# A minibinder against an (S)-ureidoglycine aminohydrolase cupin domain-containing protein

The starting design was a helical minibinder of 66 residues, seated against the strands and neighbouring loops of its target, an (S)-ureidoglycine aminohydrolase cupin domain-containing protein from Gammaproteobacteria. All structures and outcomes described here were computed, and none was measured in an experiment.

Target sequence: MLPAKISKEEAMGVIFQRDDVTAKTHPDGHKTESVATMSSSDGKFHSGMYRSGKTRIDISKPYGVNEFMYFVSGSVTLTSSDGSAMTINTGEAVTMPKEWTGVWETDGYEKIWVIYSDE

Starting binder sequence: NKELEEYLNKIETMHLVGGPIYLYLVEKLAKKYGEKAEEIYRILKEARQGKISAEEMAEKMLELLQ

The end of the binder's first helix laid Thr13, Met14, Leu16 and Val17 against a hydrophobic patch formed by target Ile57, Ile59, Tyr63, Val65 and Trp104. The second helix crossed the target's strands, with Pro20 on target Ser34 to Ala36 and Ile21 on target His46 and Ile115. Binder Arg48, in the third helix, and Gly50, in the following loop, made backbone hydrogen bonds to target Thr25. Each variant carried mutations in the binder and was compared with its parent, the best design so far, called the incumbent.

## The hydrophobic patch and the strand around target Lys24

The first variant had tryptophan in place of Thr13, which had rested on target Ile59 and Tyr63. It was predicted to bind far less tightly than the incumbent. No reliable bound arrangement emerged, which suggested that the indole was too large for the site.

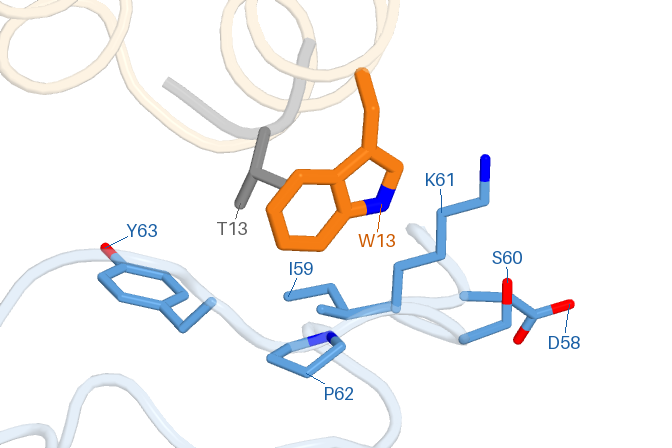
Tryptophan (orange) in place of binder Thr13 (gray), with target residues including Ile59, Lys61 and Tyr63 in blue. Only one of the repeated predictions is pictured each time, with dashes for its possible hydrogen bonds; the description keeps to bonds found in a majority of the models.

Isoleucine went in place of Arg48, which had lain against target Lys24 while pairing its backbone with target Thr25. Predicted affinity stayed near the incumbent's, and the mutation was not kept. Isoleucine made the same contacts, so neither appeared to need arginine's charged tip.

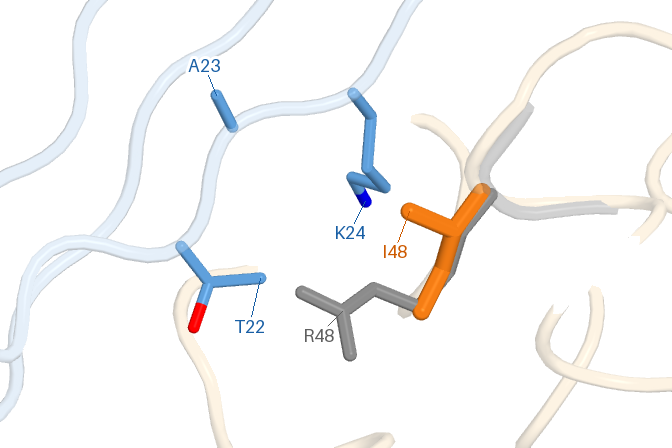
Isoleucine in place of binder Arg48, beside target Thr22, Ala23 and Lys24.

Phenylalanine was tried in place of Met14, which had touched target Tyr63 and Val65. Modelled binding trailed far behind that of the incumbent. The binder could not be placed with confidence, perhaps because a rigid ring could not follow a surface that flexible methionine had fitted.

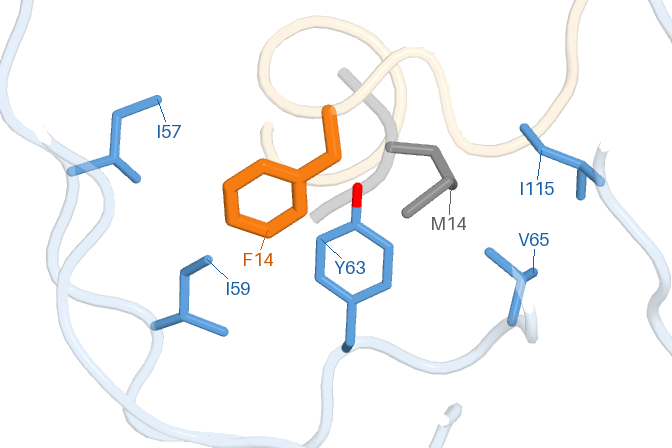
Phenylalanine in place of binder Met14, near target Tyr63, Val65 and Ile115.

The next variant had alanine in place of Val17, which had nestled among target Ile59, Tyr63 and Trp104, its backbone hydrogen-bonded to target Lys111. Computed affinity fell sharply relative to the incumbent. The pose became uncertain; alanine probably left too much of the hydrophobic hollow unfilled.

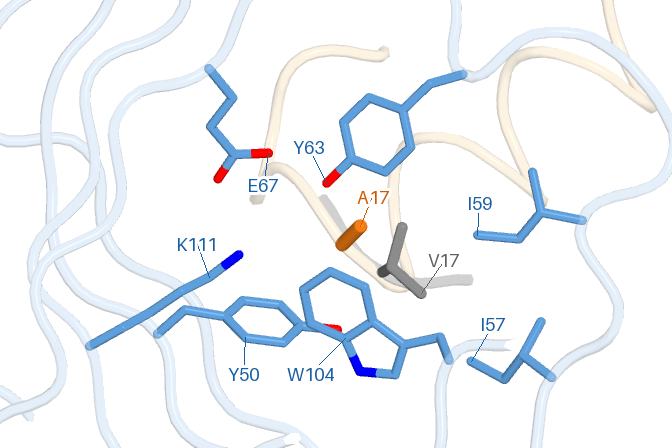
Alanine in place of binder Val17, among target Ile59, Tyr63, Trp104 and Lys111.

Tyrosine in place of Met14 was paired with phenylalanine in place of Ile21. The methionine had contacted target Tyr63 and Val65, and the isoleucine target His46 and Ile115. The pair was predicted to destabilize the complex, and it gave no dependable pose. The ring at position 14 was a likely cause, given the earlier phenylalanine there, but this variant did not separate the mutations.

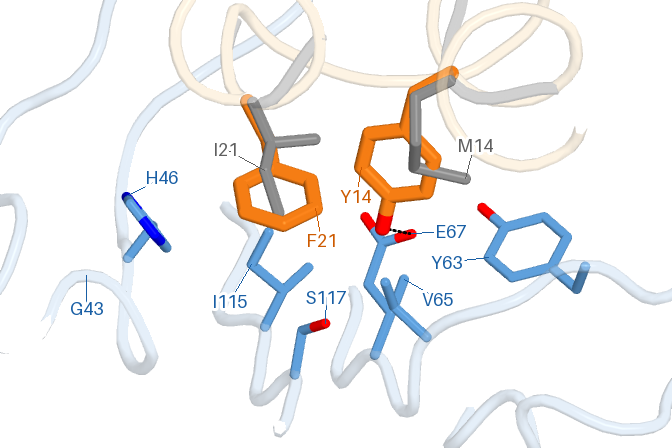
Tyrosine in place of binder Met14 and phenylalanine in place of binder Ile21, with target His46, Tyr63, Val65 and Ile115.

Methionine went in place of Val17, the residue between target Ile59, Tyr63 and Trp104. I read the prediction as a non-event for binding, and valine stayed. Methionine reached target Ile57 but left target Tyr63, and its backbone hydrogen bond moved from target Lys111 to target Tyr50. Neighbouring contacts also shifted, so the hollow seemed to accept a longer hydrophobic chain through a roughly even trade.

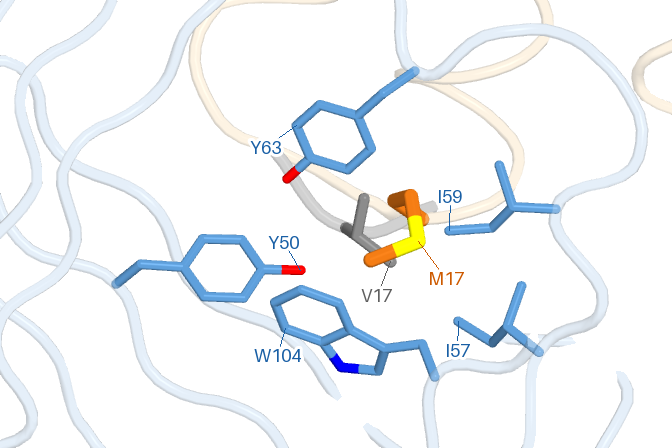
Methionine in place of binder Val17, among target Tyr50, Ile57, Ile59 and Trp104.

Isoleucine in place of Thr13 was paired with phenylalanine in place of Ile21. The threonine had touched target Ile59 and Tyr63, and the original isoleucine target His46 and Ile115. This variant was predicted to bind more tightly and became the incumbent. Binder Ile13 kept threonine's partners, Phe21 added target Val65 and Ser117 to the existing contacts, and binder Lys10 gained a hydrogen bond to the backbone of target Glu119. A less polar residue at 13 and broader coverage at 21 could both have helped, though neither was tested alone.

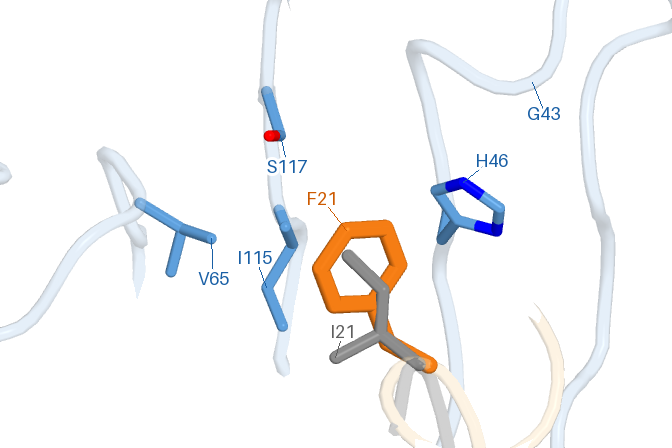
Phenylalanine in place of binder Ile21, with target His46, Val65, Ile115 and Ser117.

Glutamate was tried in place of Arg48, which had sat along target Lys24 and Thr25. Predicted affinity increased over the incumbent's, and the mutation was carried forward. Glutamate kept the same packing and backbone pairing, while binder Lys10 lost its bond to target Glu119. No new contact explained the gain. A negative charge probably suited the neighbourhood of target Lys24 better than a positive one, although no salt bridge appeared.

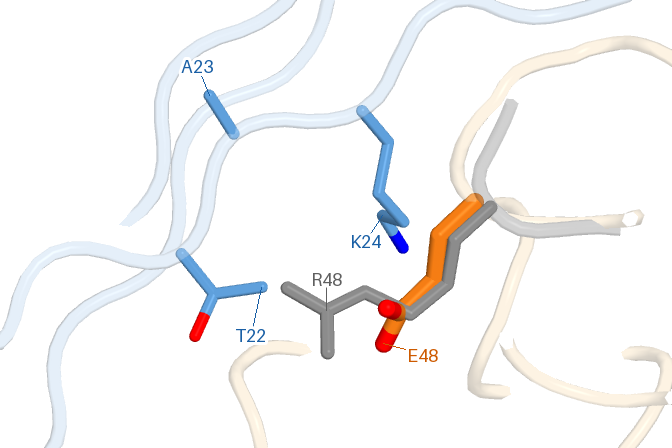
Glutamate in place of binder Arg48, beside target Thr22, Ala23 and Lys24.

Phenylalanine went in place of His15, which had leaned on target Lys24 and bonded to it through the backbone. Modelled binding resembled that of the incumbent, so histidine remained. The new ring preserved both interactions and also reached target His26, an addition that apparently counted for little.

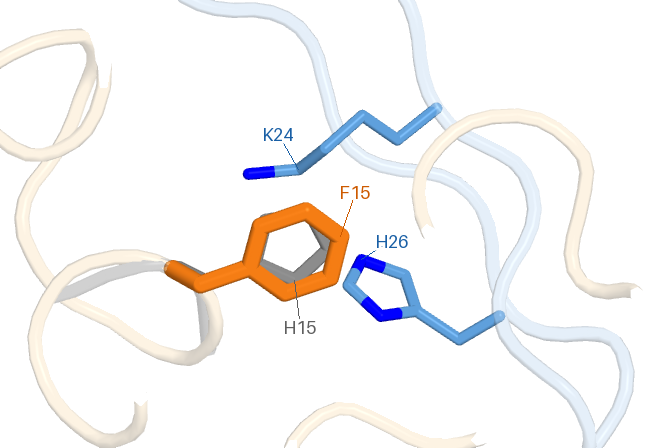
Phenylalanine in place of binder His15, next to target Lys24 and His26.

The next variant had leucine in place of Ile13, which had rested on target Ile59 and Tyr63. Computed affinity dropped steeply relative to the incumbent. Leucine touched the same residues, so the contacts did not explain the loss. Threonine and isoleucine both branch at the beta carbon, unlike leucine and tryptophan, and the site may have favored that shape.

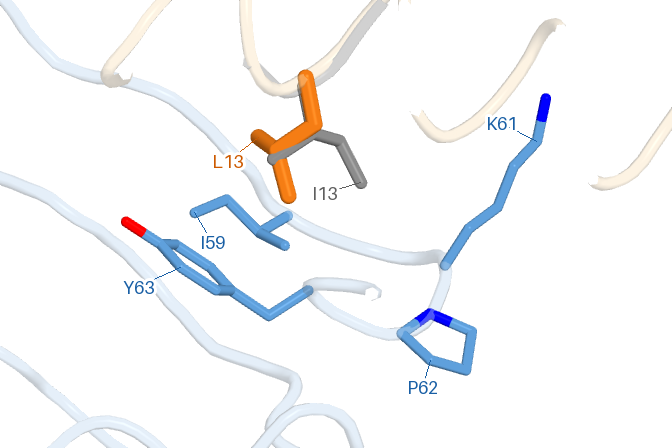
Leucine in place of binder Ile13, near target Ile59, Lys61, Pro62 and Tyr63.

## Around the rim of the interface

Glutamine was tried in place of Tyr22, a second-helix residue that had lain against target Lys24. The complex's predicted stability was essentially unchanged, and tyrosine stayed. Glutamine only grazed the lysine, which suggested that the ring's packing had contributed little.

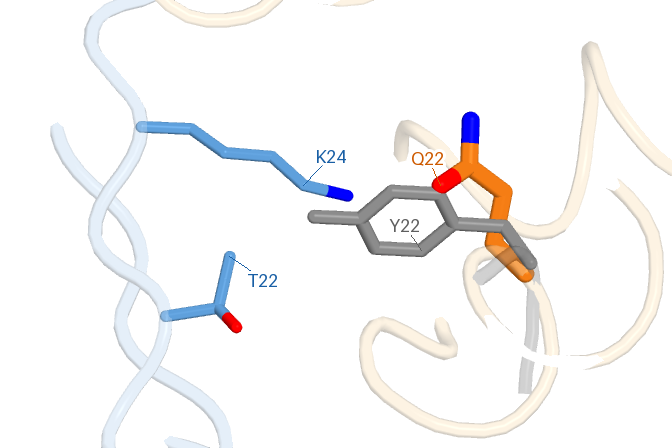
Glutamine in place of binder Tyr22, beside target Thr22 and Lys24.

Lysine went in place of Leu16, which had contacted target Ile57 and made a backbone hydrogen bond to target Tyr50. To my eye the computed result was neutral for binding, and leucine was retained. Both contacts survived, presumably because lysine's hydrocarbon stem could stand in for leucine.

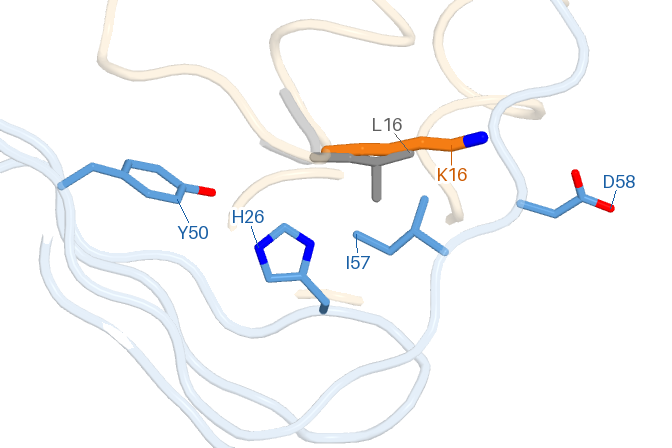
Lysine in place of binder Leu16, with target His26, Tyr50, Ile57 and Asp58.

Glutamine in place of Glu12 was paired with glycine in place of Leu23. The glutamate had formed a salt bridge with target Lys61, and the leucine had covered target Thr22. The variant was predicted to bind less tightly than the incumbent. Neither new residue held a lasting contact, and binder Asn9 moved its hydrogen bond from target Lys61 to the backbone of target Pro62. The missing charge pair, the lost packing or glycine's tendency to loosen a helix could each have been responsible.

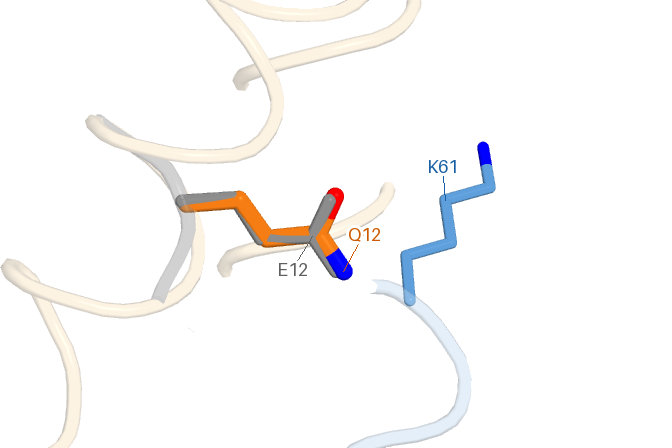
Glutamine in place of binder Glu12, near target Lys61.

Tryptophan was tried in place of Glu48, which had touched target Lys24 and paired with the backbone of target Thr25. Predicted affinity decreased from the incumbent's. Tryptophan kept those contacts and added target Thr22, but binder Tyr22 came off target Lys24 and binder Lys10 off target Val65. The extra surface apparently did not make up for losing the negative charge.

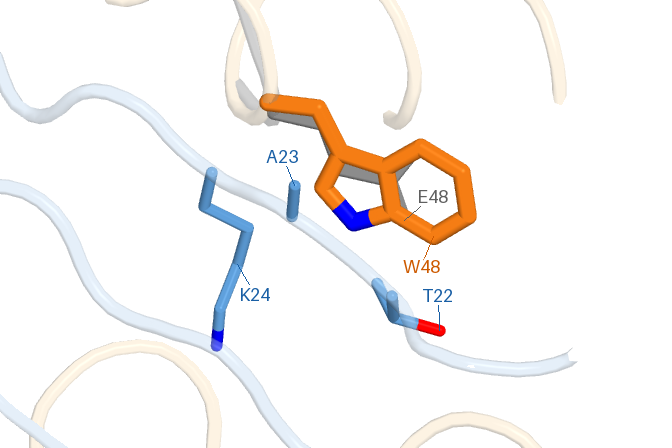
Tryptophan in place of binder Glu48, beside target Thr22, Ala23 and Lys24.

Phenylalanine in place of Leu16 was paired with lysine in place of Glu48. The leucine had engaged target Tyr50 and Ile57, and the glutamate target Lys24 and Thr25. Modelled binding fell far short of the incumbent's. The contacts were unchanged and offered no explanation. Repulsion between binder Lys48 and target Lys24 would have fitted the other results at that position, but the ring at 16 might also have been costly.

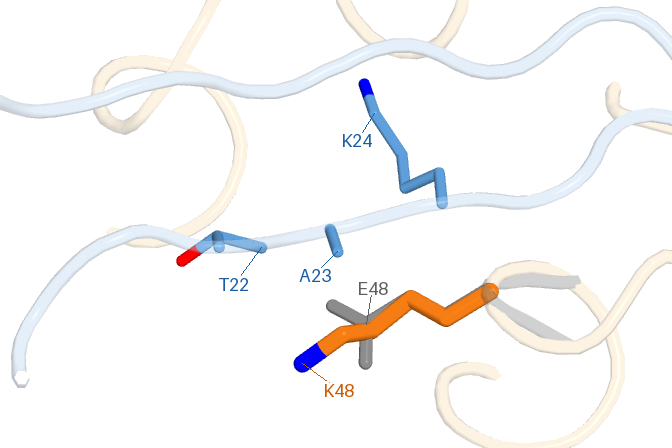
Lysine in place of binder Glu48, beside target Thr22, Ala23 and Lys24.

The next variant had methionine in place of Lys28, a second-helix residue that formed a salt bridge with target Glu119 in the incumbent. Computed affinity decreased. Methionine found no stable partner on the target, so the loss likely came from removing the charge.

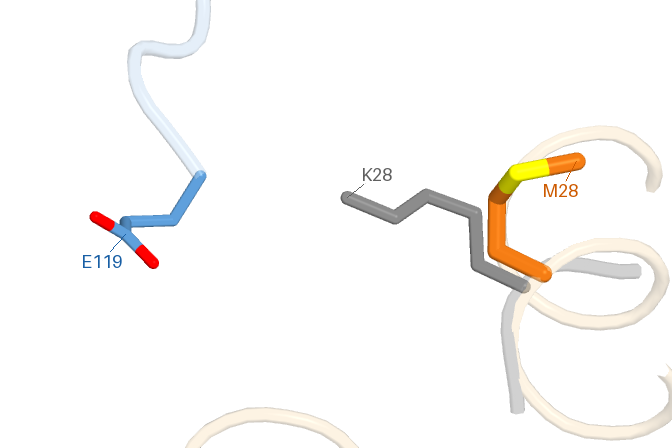
Methionine in place of binder Lys28, near target Glu119.

## The junction of the first and second helices

Aspartate went in place of Pro20, which had sat on target Ser34, Val35, Ala36 and Trp113. The mutation was predicted to stabilize the complex, and this variant became the incumbent. Aspartate gave up the tryptophan contact, kept the others, and hydrogen-bonded to target Ser34 and the backbone of target Ala36. Polar bonding to this strand may have helped, as may release from proline's rigid ring.

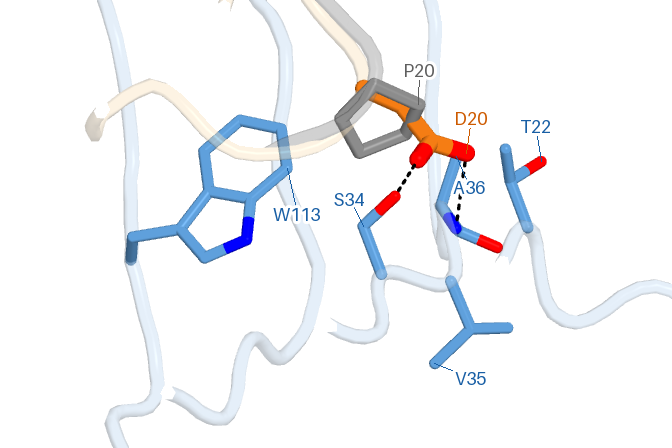
Aspartate in place of binder Pro20, with target Ser34, Val35, Ala36 and Trp113.

Glutamate in place of Val17 was paired with aspartate in place of Tyr22. The valine had touched target Tyr63 and Trp104, with a backbone bond to target Lys111, and the tyrosine had touched target Lys24. I read the prediction as a large loss for binding. No trustworthy pose was found. Burying a charge in the hydrophobic hollow at 17 seemed the likelier cause, since position 22 had tolerated glutamine, but aspartate was not tested separately.

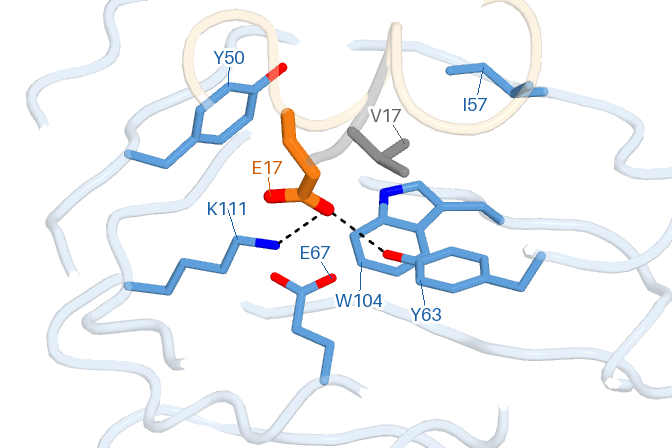
Glutamate in place of binder Val17, among target Tyr63, Glu67, Trp104 and Lys111.

Glycine was tried in place of Asp20, which had lain along target Ser34 to Ala36 and hydrogen-bonded to both ends of that stretch. The variant was predicted to bind about as tightly as the incumbent, and aspartate stayed. Glycine only brushed target Ser34 and Trp113, but the backbone of binder Gly19 now bonded to that serine, and binder Lys10 bonded to target Ser117. Aspartate's side chain therefore seemed dispensable, and the earlier gain may have come from removing proline or from bonding to target Ser34 by either route.

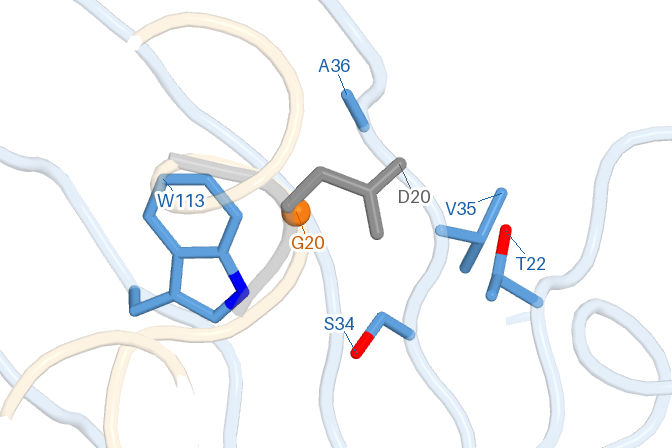
Glycine in place of binder Asp20, with target Ser34, Val35, Ala36 and Trp113.

## The whole interface

The best design carried isoleucine in place of Thr13, aspartate in place of Pro20, phenylalanine in place of Ile21 and glutamate in place of Arg48. It was predicted to bind far better than the starting design, and its interface was modelled with confidence.

Final binder sequence: NKELEEYLNKIEIMHLVGGDFYLYLVEKLAKKYGEKAEEIYRILKEAEQGKISAEEMAEKMLELLQ

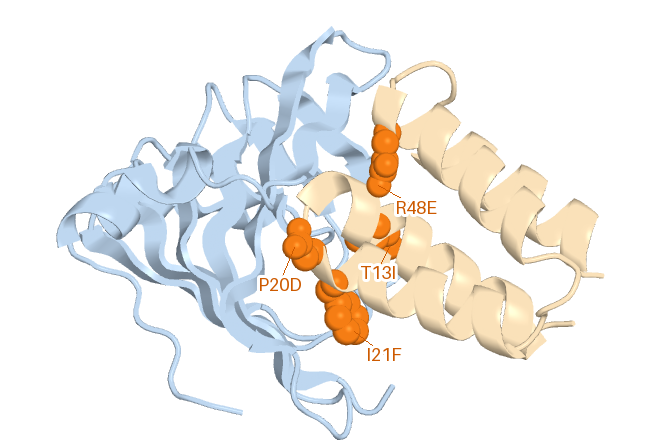
The final complex, with the target in pale blue, the binder in pale orange and the side chains that differ from the start as orange spheres.

The predictions favored a closely fitted hydrophobic cluster at binder positions 13, 14 and 17, around target Tyr63. That meant a beta-branched residue such as isoleucine at 13, methionine at 14, and valine or methionine at 17. They disfavored leucine or tryptophan at 13, aromatic rings at 14, and alanine or, probably, a negative charge at 17. Phenylalanine at 21, spanning target His46, Val65, Ile115 and Ser117, was favored in combination with isoleucine at 13.

Outside that cluster, they favored aspartate or glycine over proline at binder position 20, with a hydrogen bond to target Ser34. At 48, where the backbone paired with target Thr25, they preferred glutamate beside target Lys24 to a positive or bulky residue. They also supported keeping binder Lys28, although its salt bridge was not among the final design's contacts, and binder Glu12 and Leu23, which were only changed together. Binder positions 15, 16 and 22 offered more latitude, accepting phenylalanine, lysine and glutamine respectively with little change in predicted binding.